User: The target is a GerMN domain-containing protein from Lachnospiraceae: MAADVRILSFETTTAEGKATIELDFSSEFSSYVFSMGSTGEYYVIGSVCNTFLDAYDCEQIKITVEGQVLSAGHAEYPGYMSKFVE

The starting antibody Fv, numbered sequentially along each chain, is: VH: QVQLQQPGAELVRPGASVKLSCKASGYTGKFSAWNWFKQRPDQGLEWIGRIILGIKNTHYNQKFKDKAILTVDRSSSTAYMQLSSLTSEDSAVYYCTRVVWDEEDGEEIEYWGQGTSVTVSS VL: DVVMTQTPLSLPVSLGDQASISCRSSQTLQTIDGTNSLHWYLQKPGQSPKLLIYKASNRDSGVPDRFSGSGSGTDFTLKISRVEAEDLGVYFCSQDYSIELTFGGGTKLEIK

Structure prediction before any mutation:
Amino acid sequence: MAADVRILSFETTTAEGKATIELDFSSEFSSYVFSMGSTGEYYVIGSVCNTFLDAYDCEQIKITVEGQVLSAGHAEYPGYMSKFVE
Amino acid sequence: QVQLQQPGAELVRPGASVKLSCKASGYTGKFSAWNWFKQRPDQGLEWIGRIILGIKNTHYNQKFKDKAILTVDRSSSTAYMQLSSLTSEDSAVYYCTRVVWDEEDGEEIEYWGQGTSVTVSS
Amino acid sequence: DVVMTQTPLSLPVSLGDQASISCRSSQTLQTIDGTNSLHWYLQKPGQSPKLLIYKASNRDSGVPDRFSGSGSGTDFTLKISRVEAEDLGVYFCSQDYSIELTFGGGTKLEIK
Repeated sequence: MAADVRILSFETTTAEGKATIELDFSSEFSSYVFSMGSTGEYYVIGSVCNTFLDAYDCEQIKITVEGQVLSAGHAEYPGYMSKFVE
Repeated sequence: QVQLQQPGAELVRPGASVKLSCKASGYTGKFSAWNWFKQRPDQGLEWIGRIILGIKNTHYNQKFKDKAILTVDRSSSTAYMQLSSLTSEDSAVYYCTRVVWDEEDGEEIEYWGQGTSVTVSS
Repeated sequence: DVVMTQTPLSLPVSLGDQASISCRSSQTLQTIDGTNSLHWYLQKPGQSPKLLIYKASNRDSGVPDRFSGSGSGTDFTLKISRVEAEDLGVYFCSQDYSIELTFGGGTKLEIK
């Protein structure tokens, strides 16, 4: 992860009947994801999702950047994501 | 080492459909994207689309959105691309690629199949 | 679509020559972080393309250091300091700055 990325807020909650993480990053996260190119951005997103879901034993996660939908310019990630699989 | 196996050639008639396969073997990382490319002898490479399983995202080059359908069978580690309504413009070599991330080294590794030569012949 | 323009289309060389290939994009490929989403591939005769340089200047694993990439924004260069027979083939630049990947038209490196 880029050195300047910050977590602005983190909370666990229940949404849709599931243990849920809501994670908000500073804008540097979007810049970092975009710098991976359209070829590589899903790895960063999936890695973050899986790491947090495993560490906090949650079923789904929502990632925002400065309170807005995570959009790296290649794709949008609006809403709750489950653990990434191969 | 990941290897991507594609059939060498397909001969098809105009107006038909063909389903091209790309089978991955060897060690694979946790996340991967499958990409497909078209290469004609007198043209460069064109990206057709990408399928990413973790978020069920399939992205198509707008030029190919009505031509190609990308799917993956996880149980066999095989990606497929179906090309429909074939014309002579679809005669090309088609490559599949897989991008794999090595979590321990943090390195992106890109693998290419050998390509399938599709010939659309009347 | 991001248009990628390569020059020259054909580059005849003698073994041991230095070679230089240019790639220009229709829009900047440089992100706010300074990373350039520009990559170089070599396709040898009868083979699939193989990644050489990623993010403008980083050699892929196993690529000899006689290959170097440079440039930023819209103008990029691939240089080969001393061409060897194994370097012959078609070179492509590509971008993944946008969701739709595009490639340059290719540069054929061949013996005079």

All structures and binding effects here are model predictions, not experimental findings.

Should heavy-chain F31→R/G54→P bind worse than the starting reference? F31 packs against target Y43, G46, S47, N50 and F84; G54 grazes target F84 and V85.

Advisor: Yes, it is predicted to bind worse, with no reliable pose. Arginine may suit that uncharged patch poorly, or proline may distort CDR-H2.

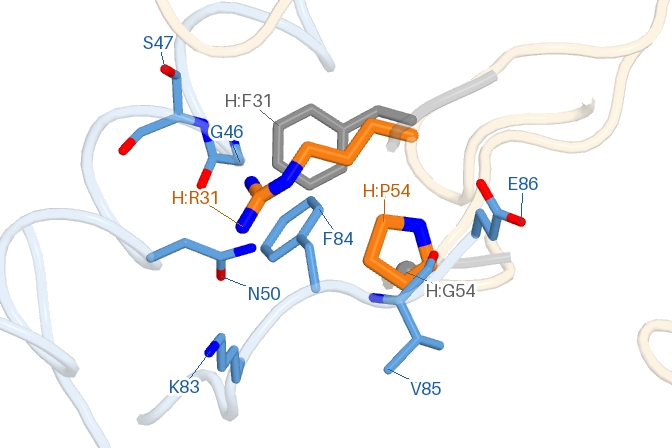
Heavy-chain F31→R/G54→P overlaid on the reference pose near target G46, N50 and F84, with old side chains gray, new ones orange and target residues blue. Each close-up shows one of several predicted models, with close polar atoms joined by dashes; some don't hold up in repeat predictions, and the text doesn't count them.

User: Does heavy-chain G29→F/A33→I cost us anything? G29 brushes target E86; A33 packs and backbone-bonds with target Y42.

Advisor: No, predicted binding improves greatly, making this the reference. F29's backbone hydrogen-bonds to target E86, while I33 keeps only the packing. Isoleucine may fit the aromatic ring better, though neither replacement is tested alone.

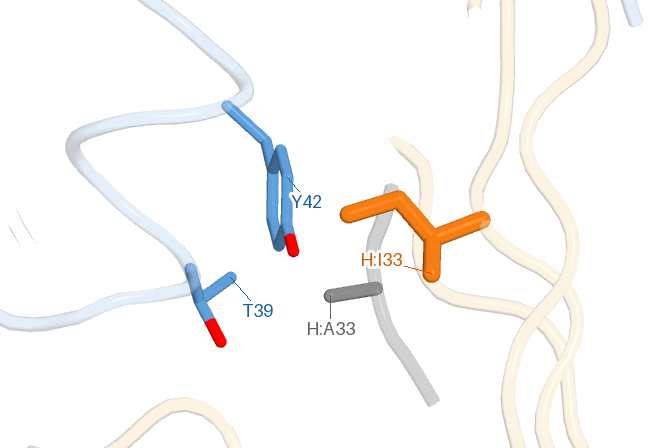
Heavy-chain A33→I beside target T39 and Y42.

User: What would you expect from heavy-chain I55→L with light-chain I99→R? I55 contacts target Y42, Y77 and F84; I99 contacts target H74 and A75.

Advisor: Expect weaker binding. L55 trades target Y77 for M81, while R99 only skims the surface. Losing I99's nonpolar packing may contribute.

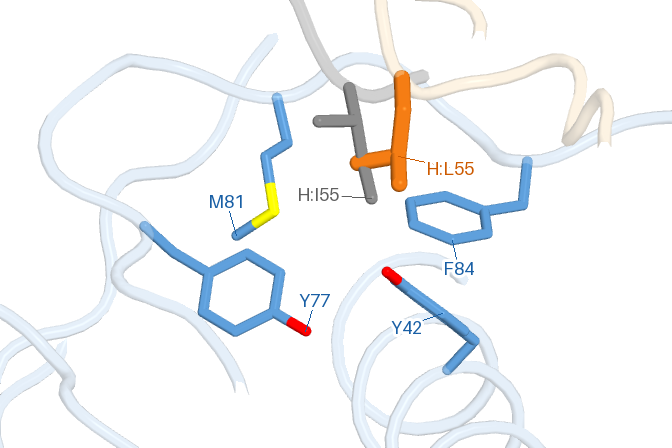
Heavy-chain I55→L among target Y42, Y77, M81 and F84.

User: Predict how heavy-chain W101→F with light-chain I99→R shifts affinity. W101 rests on target T39 and Y43, I99 on target H74 and A75.

Advisor: Sharply downward in the model, with no dependable pose. Both R99 variants fare worse, casting suspicion on arginine without isolating it.

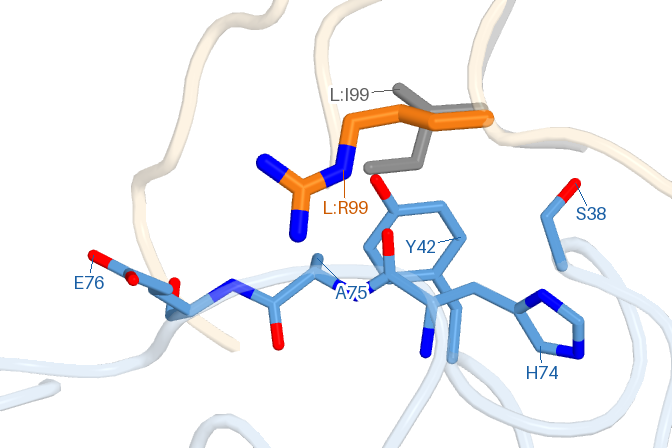
Light-chain I99→R overlaid on the reference pose near target H74 and A75.

User: Is heavy-chain W101→F/G106→D likely to strengthen binding? Both sit at target Y43, W101 packing and G106 barely reaching it.

Advisor: No, it probably weakens it greatly. F101 keeps target Y43 but loses T39, and D106 makes no lasting contact. Another carboxylate may unsettle the already acidic CDR-H3.

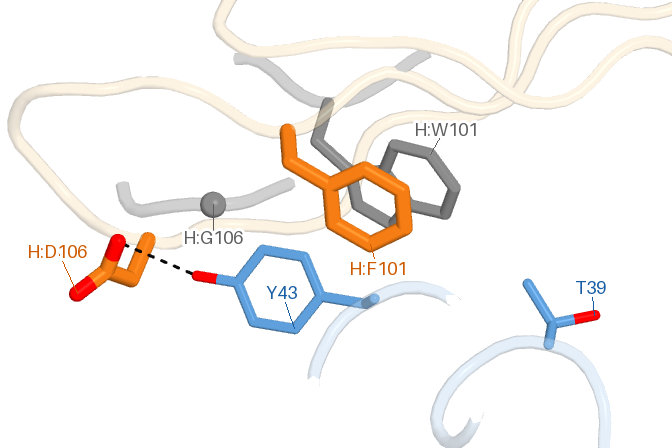
Heavy-chain W101→F/G106→D near target T39 and Y43.

User: Should heavy-chain G54→I with light-chain S37→D bind worse? G54 shares a backbone hydrogen bond with target S82; S37 grazes target G37.

Advisor: Yes, far worse by prediction. I54 packs against target Y42 and F84 but loses that bond, and D37 makes only glancing contacts. The loop may need glycine's backbone freedom.

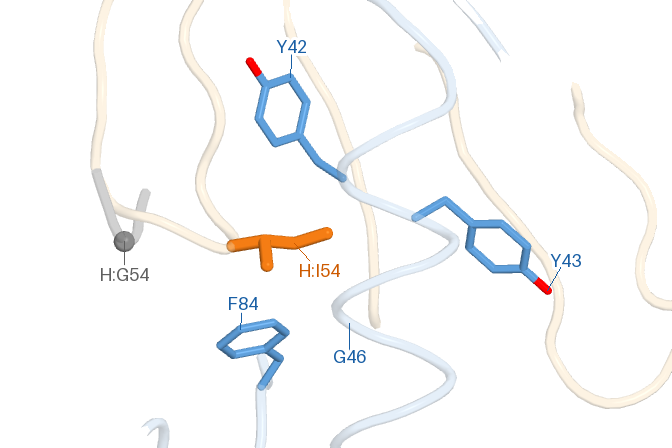
Heavy-chain G54→I near target Y42 and F84, with the old binder overlaid on the new pose.

User: Does heavy-chain F29→D/L53→F cost anything? F29's backbone bonds to target E86; L53 packs and backbone-bonds with target V85.

Advisor: Yes, much predicted binding is lost, and the pose is uncertain. Aspartate may repel target E86, or the ring may crowd target V85.

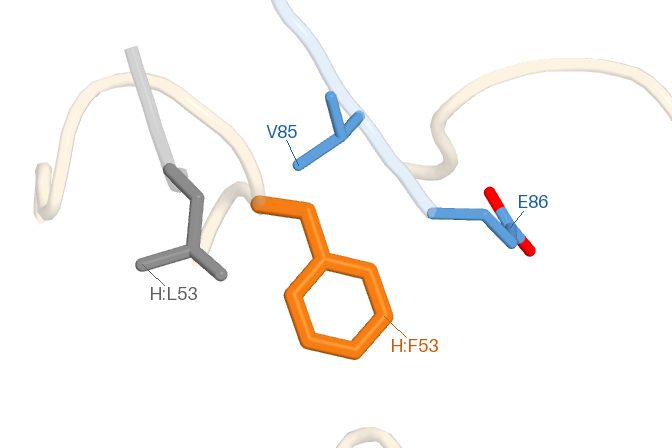
Heavy-chain L53→F beside target V85 and E86.

User: What would you expect from heavy-chain V99→Y/W101→A? V99 brushes target T39; W101 covers target T39 and Y43.

Advisor: Expect much weaker binding, with no trustworthy pose. Alanine removes an aromatic contact that tyrosine, two positions away, apparently cannot replace.

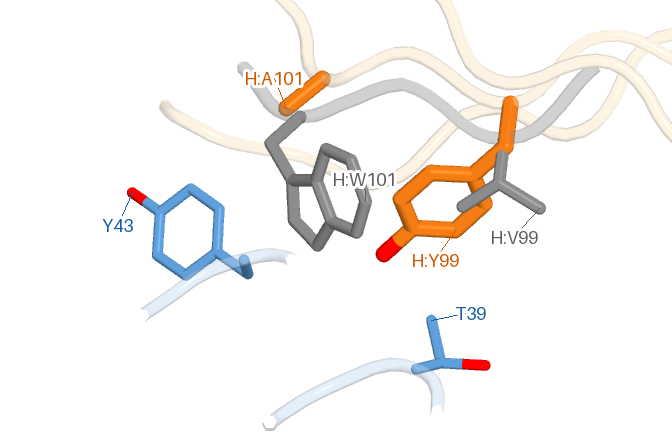
Heavy-chain V99→Y/W101→A overlaid on the reference pose near target T39 and Y43.

User: Which way does heavy-chain F29→I/I33→R/I52→M shift affinity? F29 backbone-bonds to target E86, both isoleucines contact target Y42, and I52 also reaches target F84.

Advisor: Affinity likely drops steeply, and no clear pose emerges. Longer side chains, one charged, may disrupt the packing around target Y42.

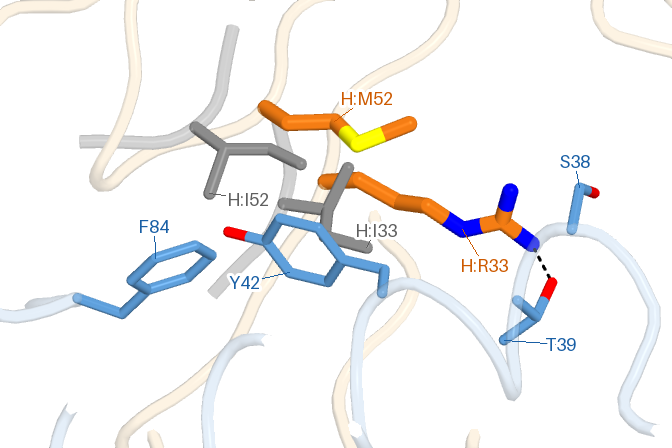
Heavy-chain I33→R/I52→M near target Y42 and F84.

User: Is heavy-chain G54→L with light-chain D96→L likely to strengthen binding? G54 backbone-bonds to target S82; D96 hydrogen-bonds to target S38 and T39.

Advisor: No, the model has it far weaker and cannot place it reliably. Leucine cannot make aspartate's side-chain hydrogen bond, and again glycine may be missed.

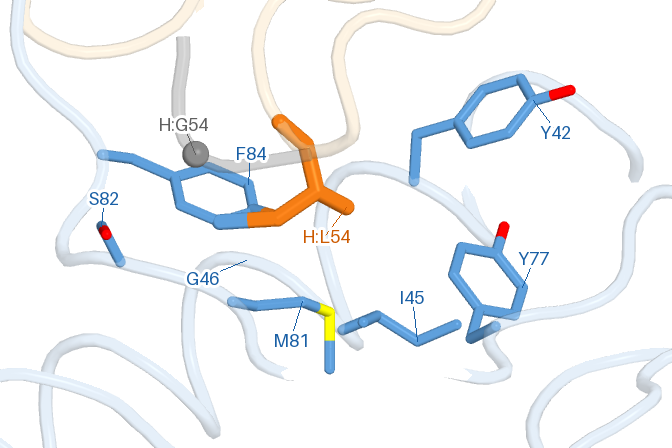
Heavy-chain G54→L near target Y42, S82 and F84.

User: Should light-chain S37→W/S98→N bind worse? S37 lightly touches target G37; S98's backbone bonds to target S38.

Advisor: Yes, the prediction is far worse, without a settled pose. Larger side chains may not fit so near the target's backbone.

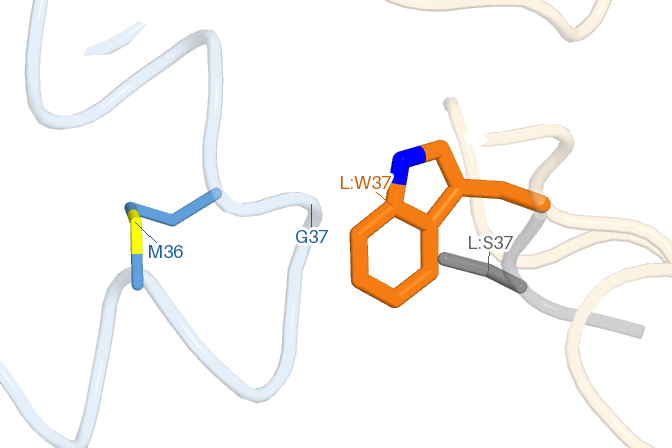
Light-chain S37→W beside target M36 and G37.

User: Does heavy-chain I33→W with light-chain S37→Q cost anything? I33 lies against target Y42; S37 skims target G37.

Advisor: Yes, predicted binding falls heavily, leaving no convincing pose. Both replacements add bulk, so crowding at either site is plausible.

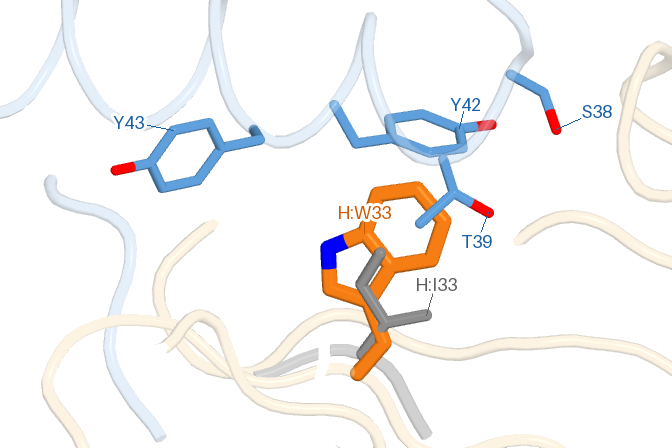
Heavy-chain I33→W overlaid on the reference pose near target T39 and Y42.

User: What would you expect from heavy-chain I52→Y/W101→F? I52 contacts target Y42 and F84; W101 contacts target T39 and Y43.

Advisor: Expect stronger binding; this becomes the reference. Y52 packs against target Y42 and hydrogen-bonds to target S38's backbone, while F101 spans target T39, Y42 and Y43. F101 fared badly in other pairings, so its effect probably depends on its partner replacement.

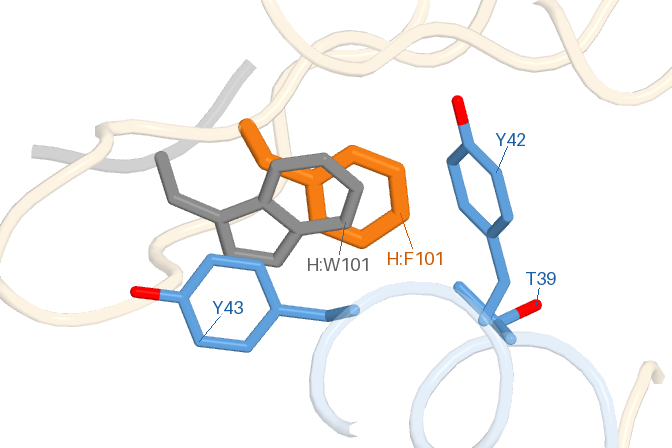
Heavy-chain W101→F against target T39, Y42 and Y43.

User: Predict the shift for heavy-chain S32→V/R50→T/K56→V. S32's backbone bonds to target Y42, R50 bonds to target S38, and K56 has no stable contact.

Advisor: Affinity likely rises, and all three carry forward. V32 keeps the backbone bond, T50 loses contact, and V56 packs against target P78. That nonpolar pairing may help, as may heavy-chain F29's renewed bonds to target E86.

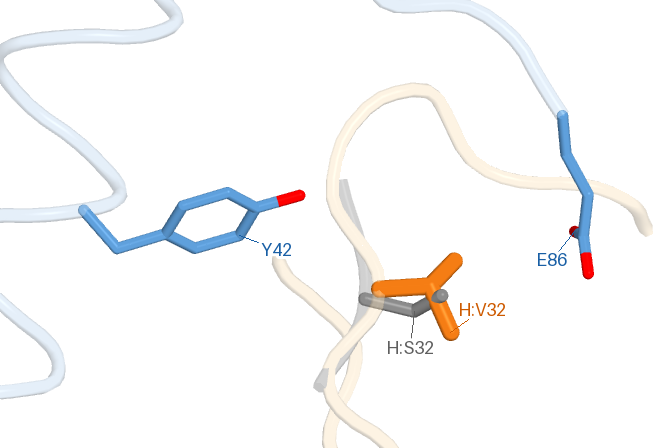
Heavy-chain S32→V near target Y42 and E86.

User: Is heavy-chain Y52→G with light-chain T31→S/D33→N likely to strengthen binding? Y52 bonds to target S38 and contacts Y42 and A75; T31 packs against target M36, which D33 grazes.

Advisor: No, it probably weakens it drastically, and the pose is unresolved. The light-chain replacements are conservative, so losing tyrosine's ring and hydroxyl is the likelier cause.

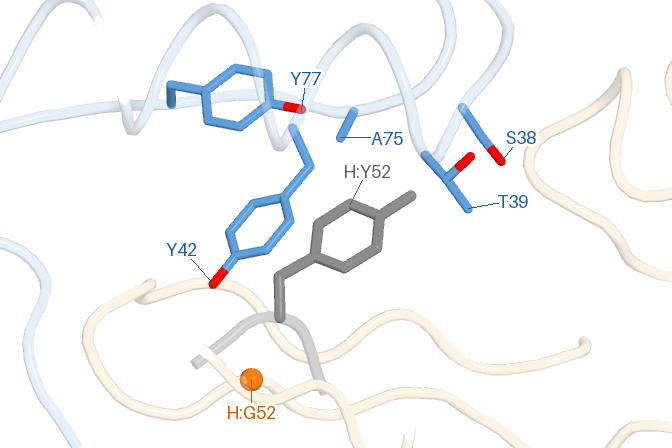
Heavy-chain Y52→G overlaid on the reference pose near target S38, Y42 and A75.

User: Should heavy-chain Y52→R/R98→W with light-chain Y97→D bind worse? Y52 engages target S38, Y42 and A75, R98 salt-bridges target E86, and Y97 packs against target G37 and H74.

Advisor: Yes, it is predicted to be worse. R52 retains only target Y42, W98 loses the salt bridge, and D97 keeps its backbone bonds without the packing. Any of these losses could matter.

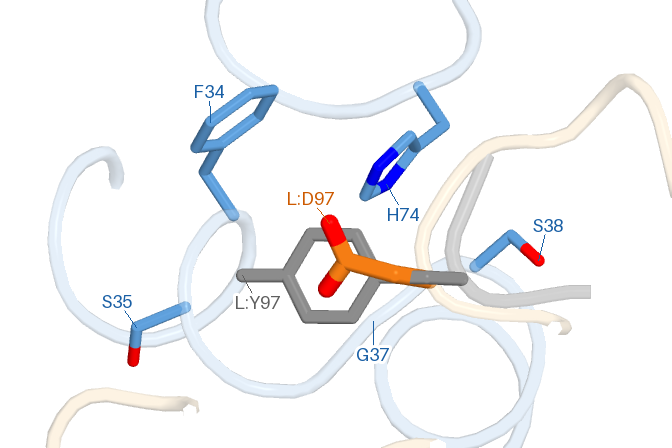
Light-chain Y97→D near target G37, S38 and H74.

User: Does heavy-chain L53→Y with light-chain D33→Y cost anything? L53 backbone-bonds to target Y42 and packs against target E86; D33 brushes target M36.

Advisor: Yes, the predicted loss is large, although Y33 gains a bond to target D4 and packing on target S31, Y32 and S35. Y53 keeps only its backbone bond, and heavy-chain F29 releases target E86. Like F53 earlier, the ring may fit poorly.

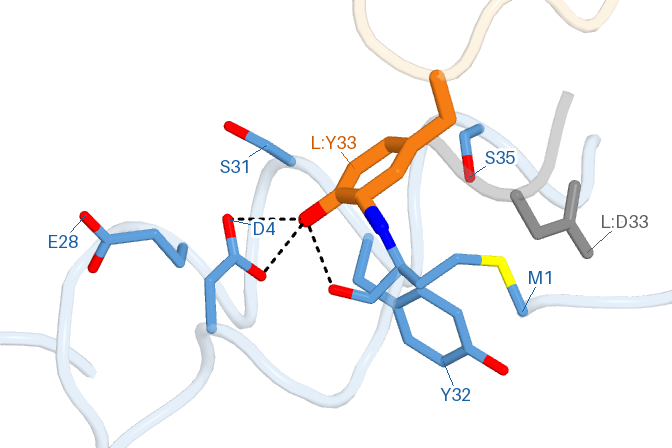
Light-chain D33→Y near target D4, Y32 and S35, with the old binder overlaid on the new pose.

User: What would you expect from heavy-chain F31→Y/L53→K? F31 contacts target Y42, Y43, G46, N50 and F84; L53 engages target Y42 and E86.

Advisor: Expect roughly unchanged binding, so the reference stays. Y31 hydrogen-bonds to target N50 and K53 to target V85's backbone. These gains may be offset as heavy-chain F29 and R98 lose their bonds to target E86.

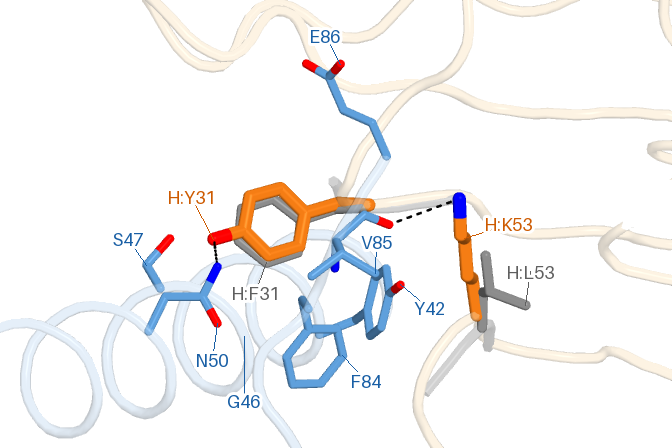
Heavy-chain F31→Y/L53→K near target Y42, N50, V85 and E86.

User: Which design is best overall?

Advisor: The one carrying heavy-chain G29→F/S32→V/A33→I/R50→T/I52→Y/K56→V/W101→F, with the light chain unchanged. It has a confident modelled interface and is predicted to bind far better than the start.

Its sequence is: VH: QVQLQQPGAELVRPGASVKLSCKASGYTFKFVIWNWFKQRPDQGLEWIGTIYLGIVNTHYNQKFKDKAILTVDRSSSTAYMQLSSLTSEDSAVYYCTRVVFDEEDGEEIEYWGQGTSVTVSS VL: DVVMTQTPLSLPVSLGDQASISCRSSQTLQTIDGTNSLHWYLQKPGQSPKLLIYKASNRDSGVPDRFSGSGSGTDFTLKISRVEAEDLGVYFCSQDYSIELTFGGGTKLEIK

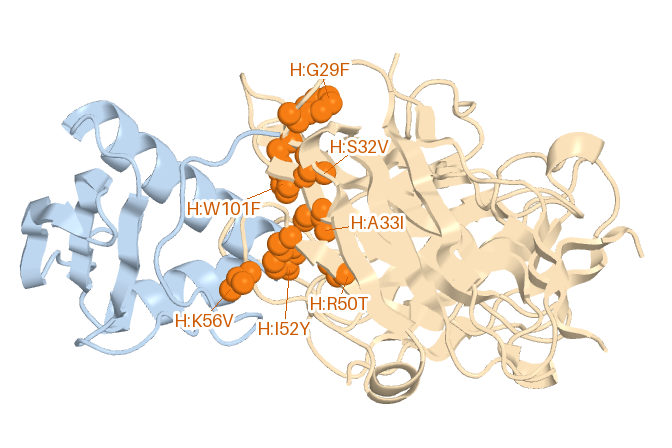
The final complex, with the target pale blue, the binder pale orange and side chains that differ from the start as orange spheres.

User: What does this target want from a binder?

Advisor: The predictions favor nonpolar packing around target Y42, Y43 and F84: aromatics at heavy-chain 31 and 101, isoleucine at 33 and 55, and tyrosine at 52, which also bonds to target S38. At the edges, they favor heavy-chain V56 against target P78, heavy-chain F29 and R98 holding target E86, and light-chain D96 and Y97 backbone-bonded to target S38.

They disfavor replacing heavy-chain G54, rings at heavy-chain 53, arginine or tryptophan at heavy-chain 33, enlarging light-chain S37, and arginine at light-chain 99. Every variant combines replacements, so each single-position preference remains an inference.